Interviewer: The target is a Rhodobacterales protein of the polyketide cyclase / dehydrase and lipid transport family: MKLSANEDIEAPIDTVFRAVTDFDFFERSALRRGIDVTRTDGAKPHWSMGFDYRGKARRLEADLIEMETPSLVKFRGKMGGIYGDLDVELVPLSRNRTRLSVATVLKAESLTGKLLLQSLKLAKSKITKRYKKRVGSFAADVEKRVGAAGKRPV

The starting minibinder has 89 residues: NSSASSLRLLRILNSPDAQGFALGQLFYTFVILAGLQDFTVKYDKEEAEKAAEEEGDEEETEEERLARIIARAFFRAFDEVFELDDAAQ

Computed backbone of the complex, before any changes:
Amino acid sequence: MKLSANEDIEAPIDTVFRAVTDFDFFERSALRRGIDVTRTDGAKPHWSMGFDYRGKARRLEADLIEMETPSLVKFRGKMGGIYGDLDVELVPLSRNRTRLSVATVLKAESLTGKLLLQSLKLAKSKITKRYKKRVGSFAADVEKRVGAAGKRPV
Amino acid sequence: NSSASSLRLLRILNSPDAQGFALGQLFYTFVILAGLQDFTVKYDKEEAEKAAEEEGDEEETEEERLARIIARAFFRAFDEVFELDDAAQ
């Protein structure tokens, strides 16, 4: 099952890529809010993220698969017999305009995972709407930060 | 309480902060899916036993029938997830 969104962002590609890939900021924010984040720096970074959701303790494992600054980052996440491959691609449209393409491909390794993914087809439109909305909100926030940085001293 | 923790998690993931997006988008996707894994494991075992007792439809594969059974259980969990996510926005 594939989820995807595209946004054109009024910002330079390097600015967008830093926002996409600031893993240290994500980690600090998540830890401050009670998510159990552990990063293991080997040949490629790995994150283990523990959280409570709907009354159960859960754990997402994530690997950085590929990172080519400033245009590409790929992750693989695993939880409960499902893998998600996330791809982010940036293309400069001009010096101050960037096209963001985000896609997540969900795959199953177990029968239970396969059945879950088939069931998700019944709710795909609801998931896709939220997926796209979140990507759009990111794009707007990047544009807002670029505007604010040009107007206010730190 | 588990509802408050779930809402807090979704509010973090729906934050207007623009940084760390790639890892955050991956995490958000899996949080939306998280409630169904335990539920699917339980239903897979019970429904496989029940399906062995019941006749399948003449043109429906075993995989399709199991998916339909799991989908009924899925909508209950999904309603809660979507209500919390809407509240987190």

Where do they meet?

Designer: The binder's third helix lies against largely hydrophobic target strands, while its other helices reach surroundings rich in arginine and lysine. All structures and binding changes here are computational predictions, not observations.

Interviewer: Taking that binder as the parent sequence, what about phenylalanine 78 to isoleucine with phenylalanine 82 to leucine?

Designer: In the fourth helix, Phe78 touches target Leu120, Ala123 and Ile127, and Phe82 touches target Lys126, Ile127 and Arg130. The pair is expected to change little. Both smaller residues lose Ile127, though a new salt bridge from binder Asp79 to Lys126 may compensate.

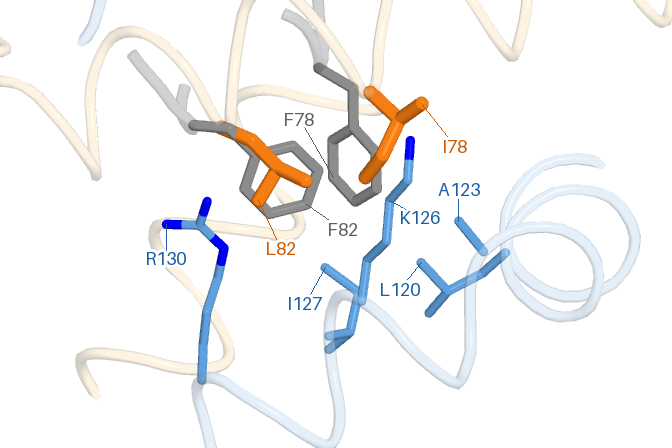
Phenylalanine 78 to isoleucine and phenylalanine 82 to leucine, old side chains gray and new orange, with target Ala123, Ile127 and Arg130 blue. The close-ups each come from a single predicted structure, whose polar contacts are dashed; only those that persist from model to model count as bonds in the text.

Interviewer: And serine 2 to tyrosine?

Designer: This first-helix serine grazes target Gly55. Predicted binding holds steady. Tyrosine rests against target Arg54 and Gly55, perhaps too peripheral a contact to matter.

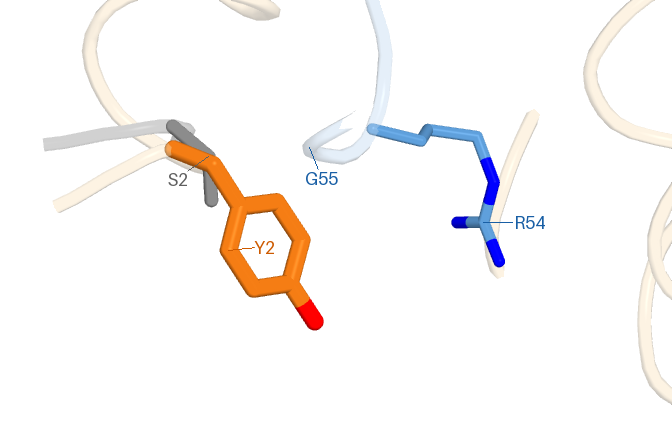
Serine 2 to tyrosine, beside target Arg54 and Gly55.

Interviewer: Serine 2 to glutamine, with phenylalanine 82 to glutamine?

Designer: The serine borders target Gly55, and the ring meets target Lys126, Ile127 and Arg130. This design is expected to be neutral. Gln2 finds no lasting partner and Gln82 keeps only Arg130, suggesting the ring is dispensable.

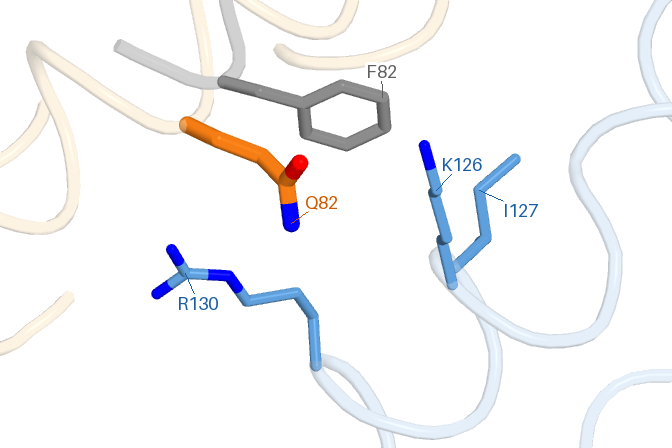
Phenylalanine 82 to glutamine, near target Lys126, Ile127 and Arg130.

Interviewer: What about arginine 8 to glutamate with glycine 24 to aspartate?

Designer: Arg8 brushes target Arg33, and Gly24, in the third helix, brushes target Phe26 and Arg134. No real change is expected. Glu8 has no stable contact, while Asp24 meets Phe26 and forms a salt bridge with Arg134, possibly offset by packing lost elsewhere.

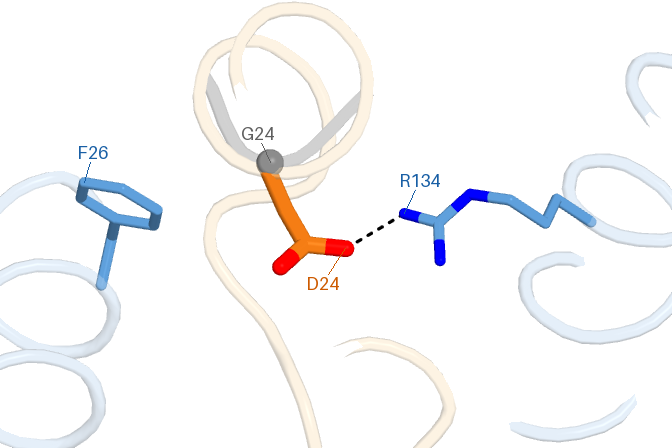
Glycine 24 to aspartate, with target Phe26 and Arg134.

Interviewer: And arginine 8 to glutamate alone?

Designer: Reversing that charge beside target Arg33 is expected neither to help nor to hurt. Glu8 now forms a salt bridge with it, but such pairs may only repay the cost of shedding water.

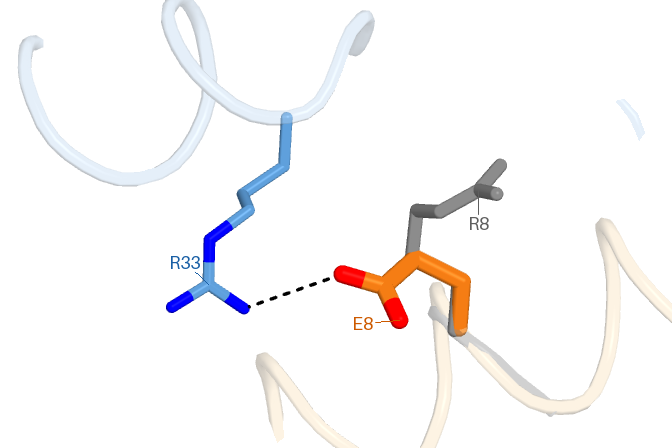
Arginine 8 to glutamate, beside target Arg33.

Interviewer: Glutamate 80 to leucine?

Designer: This fourth-helix glutamate makes a salt bridge with target Arg54. Predicted binding stays level. Leucine hardly reaches the arginine, so the bridge probably contributes little.

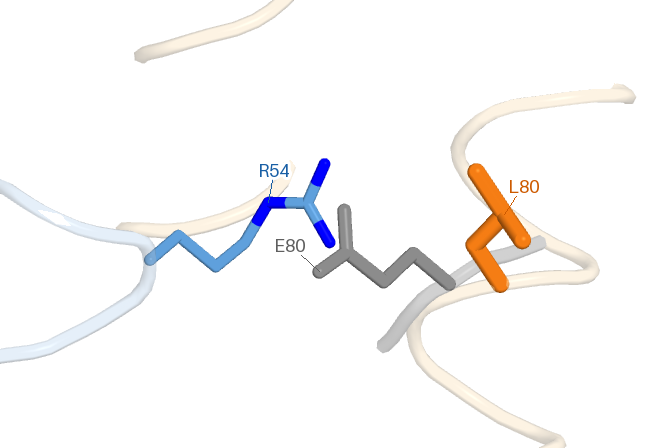
Glutamate 80 to leucine, near target Arg54.

Interviewer: How does isoleucine 12 to valine fare?

Designer: Ile12, in the first helix, leans on target Arg33. The substitution is expected to be neutral. Valine keeps that contact, so the extra carbon seems unnecessary.

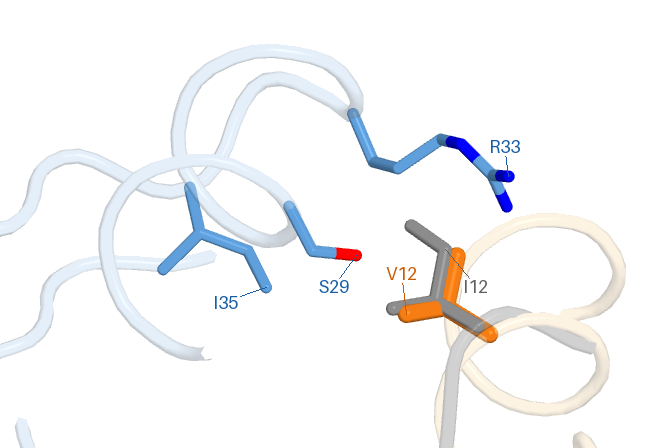
Isoleucine 12 to valine, with target Ser29, Arg33 and Ile35.

Interviewer: Threonine 40 to tyrosine?

Designer: Late in the third helix, Thr40 skims target Thr112 and Leu116. Little difference is expected. Tyrosine settles against Leu116, apparently adding too little packing to count.

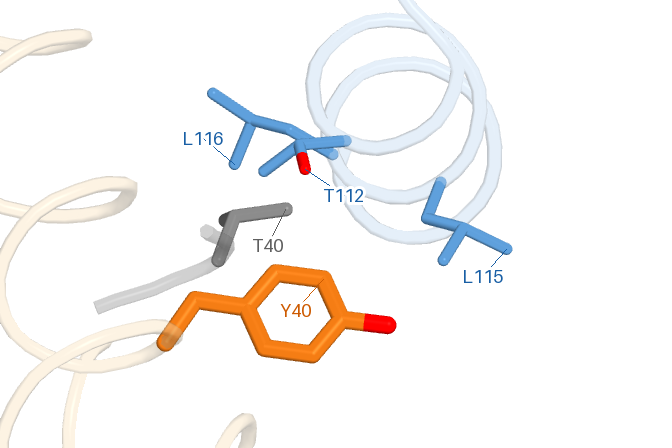
Threonine 40 to tyrosine, near target Thr112, Leu115 and Leu116.

Interviewer: What about proline 16 to tyrosine with phenylalanine 30 to aspartate?

Designer: Pro16, in the second helix, touches target Asp141. Phe30, in the third, covers a patch of target strands including Leu60, Gly77, Met79, Ile82 and Gly84. This design is expected to hurt binding and is dropped. No reliable bound arrangement emerges, so its contacts are unknown. Burying a charge in place of the ring is a plausible cause, but the two substitutions' effects cannot be separated.

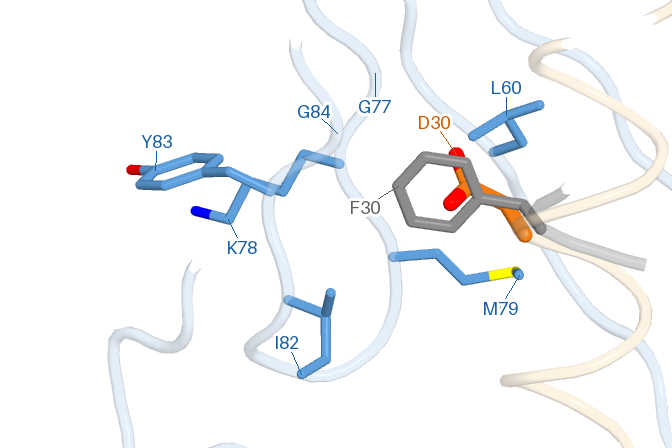
Phenylalanine 30 to aspartate, with target Leu60, Met79 and Ile82.

Interviewer: Valine 31 to phenylalanine?

Designer: Val31 sits against target Phe51 and Tyr53. Binding is expected to stay much the same. The ring keeps both partners, but binder Leu9 and Leu10 lose Tyr53, which suggests packing is merely redistributed.

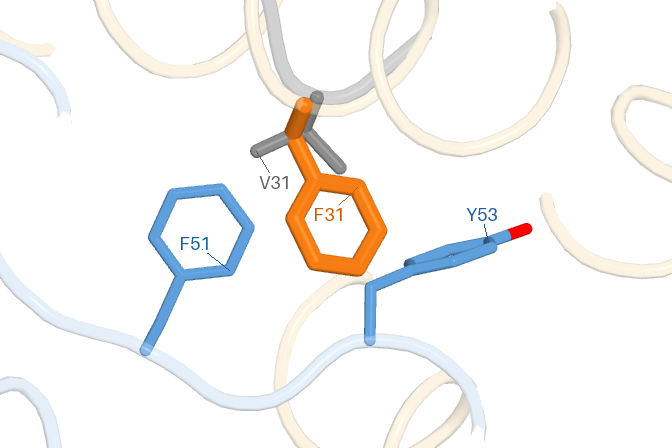
Valine 31 to phenylalanine, beside target Phe51 and Tyr53.

Interviewer: And leucine 26 to threonine with isoleucine 70 to valine?

Designer: Leu26 contacts target Gly77 and Leu86, while Ile70, in the fourth helix, contacts target Leu115. The expected effect is negligible. Both replacements only graze the target, and the contacts do not explain why that is tolerated.

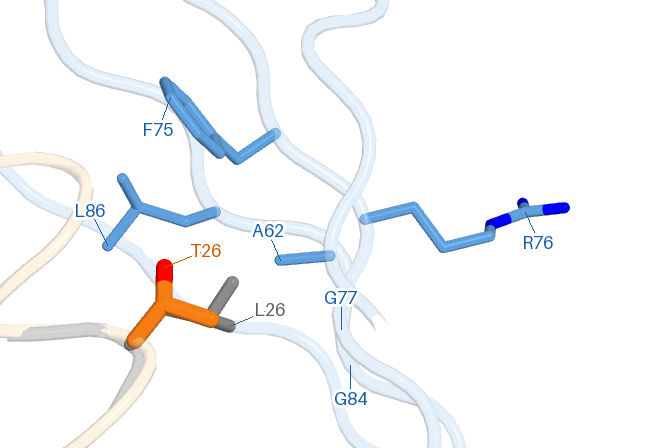
Leucine 26 to threonine, near target Phe75, Gly77 and Leu86.

Interviewer: Phenylalanine 27 to valine, with valine 31 to methionine?

Designer: Phe27 nestles among target Phe26, Ile35, Phe51 and Leu60, with Val31 one turn along, on target Phe51 and Tyr53. Predicted binding is about equal, so the parent sequence is still the starting one. Val27 touches target Met49 and Leu60, and Met31 keeps both aromatic partners. The longer methionine may make up for the lost bulk.

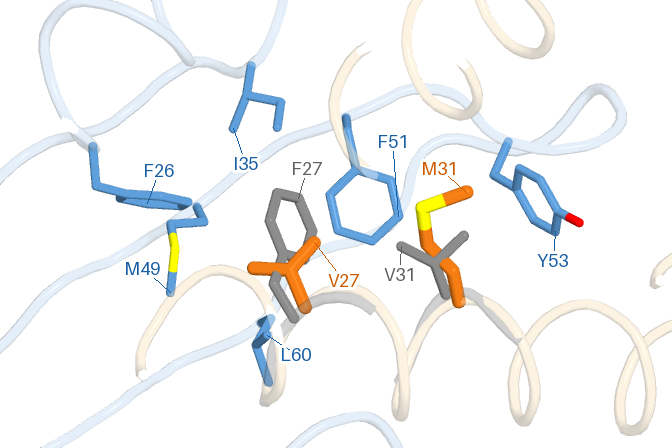
Phenylalanine 27 to valine and valine 31 to methionine, with target Met49, Phe51, Tyr53 and Leu60.

Interviewer: What about phenylalanine 21 to asparagine?

Designer: Phe21 occupies the loop before the third helix. It contacts target Val20, Val102, Val135 and Phe138, and its backbone hydrogen-bonds to those of target Ala19 and Val20. The substitution is expected to help greatly, and this design becomes the parent sequence.

Asn21 hydrogen-bonds to the backbone of target Asp22 and touches target Phe26. Nearby, binder Asn14 and Ser15 gain hydrogen bonds to target Arg134 and Arg33, respectively. Removing the bulky ring may let this whole stretch settle into a better polar fit.

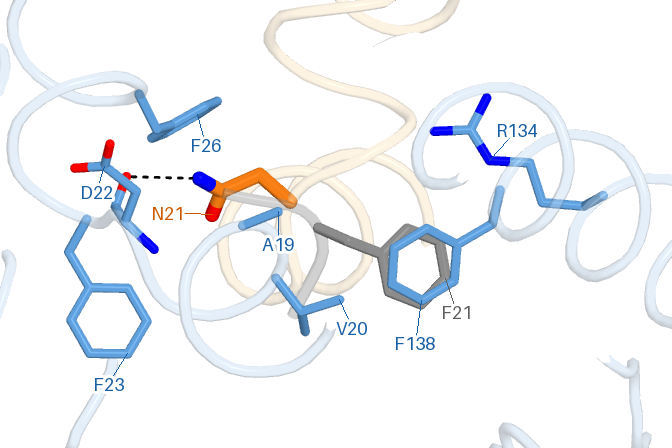
Phenylalanine 21 to asparagine, with target Val20, Asp22, Phe26 and Phe138.

Interviewer: On that parent sequence, phenylalanine 39 to glutamine with threonine 40 to phenylalanine?

Designer: Here Phe39 rests on target Arg54, and Thr40 has no consistent partner. The pair is expected to help, and both join the parent sequence. Gln39 retains Arg54, while Phe40 spreads over target Leu115, Leu116 and Ser119. Binder Leu36 also picks up Leu116, and binder Gln37 bonds to the backbone of target Gly80.

Covering the leucines with a nonpolar ring could explain the gain. Still, neither substitution appears alone, and tyrosine at 40 is neutral in the starting sequence, so an aromatic ring is not automatically enough.

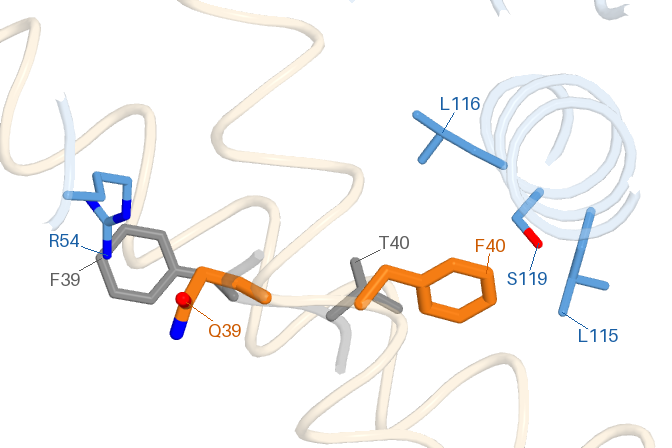
Phenylalanine 39 to glutamine and threonine 40 to phenylalanine, with target Arg54, Leu115, Leu116 and Ser119.

Interviewer: And phenylalanine 82 to methionine?

Designer: Phe82 now touches target Ile127 and Arg130. No appreciable change is expected, so the parent sequence stands. Methionine keeps only Arg130, again suggesting that reaching Ile127 from here matters little.

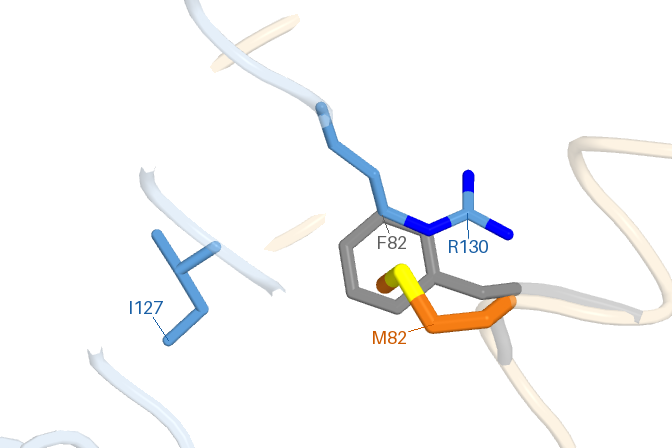
Phenylalanine 82 to methionine, near target Ile127 and Arg130.

Interviewer: Which design is best overall?

Designer: The one combining phenylalanine 21 to asparagine, phenylalanine 39 to glutamine and threonine 40 to phenylalanine, predicted to bind far better than the start: NSSASSLRLLRILNSPDAQGNALGQLFYTFVILAGLQDQFVKYDKEEAEKAAEEEGDEEETEEERLARIIARAFFRAFDEVFELDDAAQ

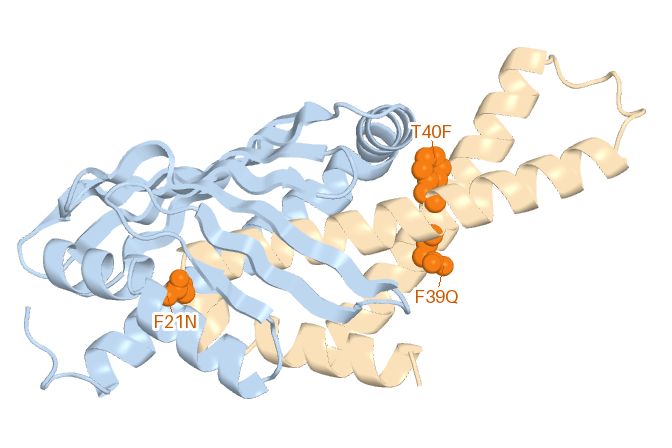
The final complex, target pale blue and binder pale orange, with side chains that differ from the start as orange spheres.

Interviewer: So what does this target want from a binder?

Designer: The predictions favor a hydrophobic third-helix face, with binder Leu23, Leu26, Phe27, Phe30 and Val31 against the target's strands, and Phe74 supporting it against a target helix. Positions 26, 27 and 31 tolerate some change in size.

The clearest preference is for small, polar asparagine over phenylalanine at binder position 21. Next comes glutamine at 39 together with phenylalanine at 40, whose ring covers target Leu115 and Leu116. Adding or removing salt bridges at the edges, or trimming the binder's rings at 78 and 82, makes little predicted difference. The combination to avoid is aspartate at 30 with tyrosine at 16, most plausibly because it puts a charge into the hydrophobic center of the interface.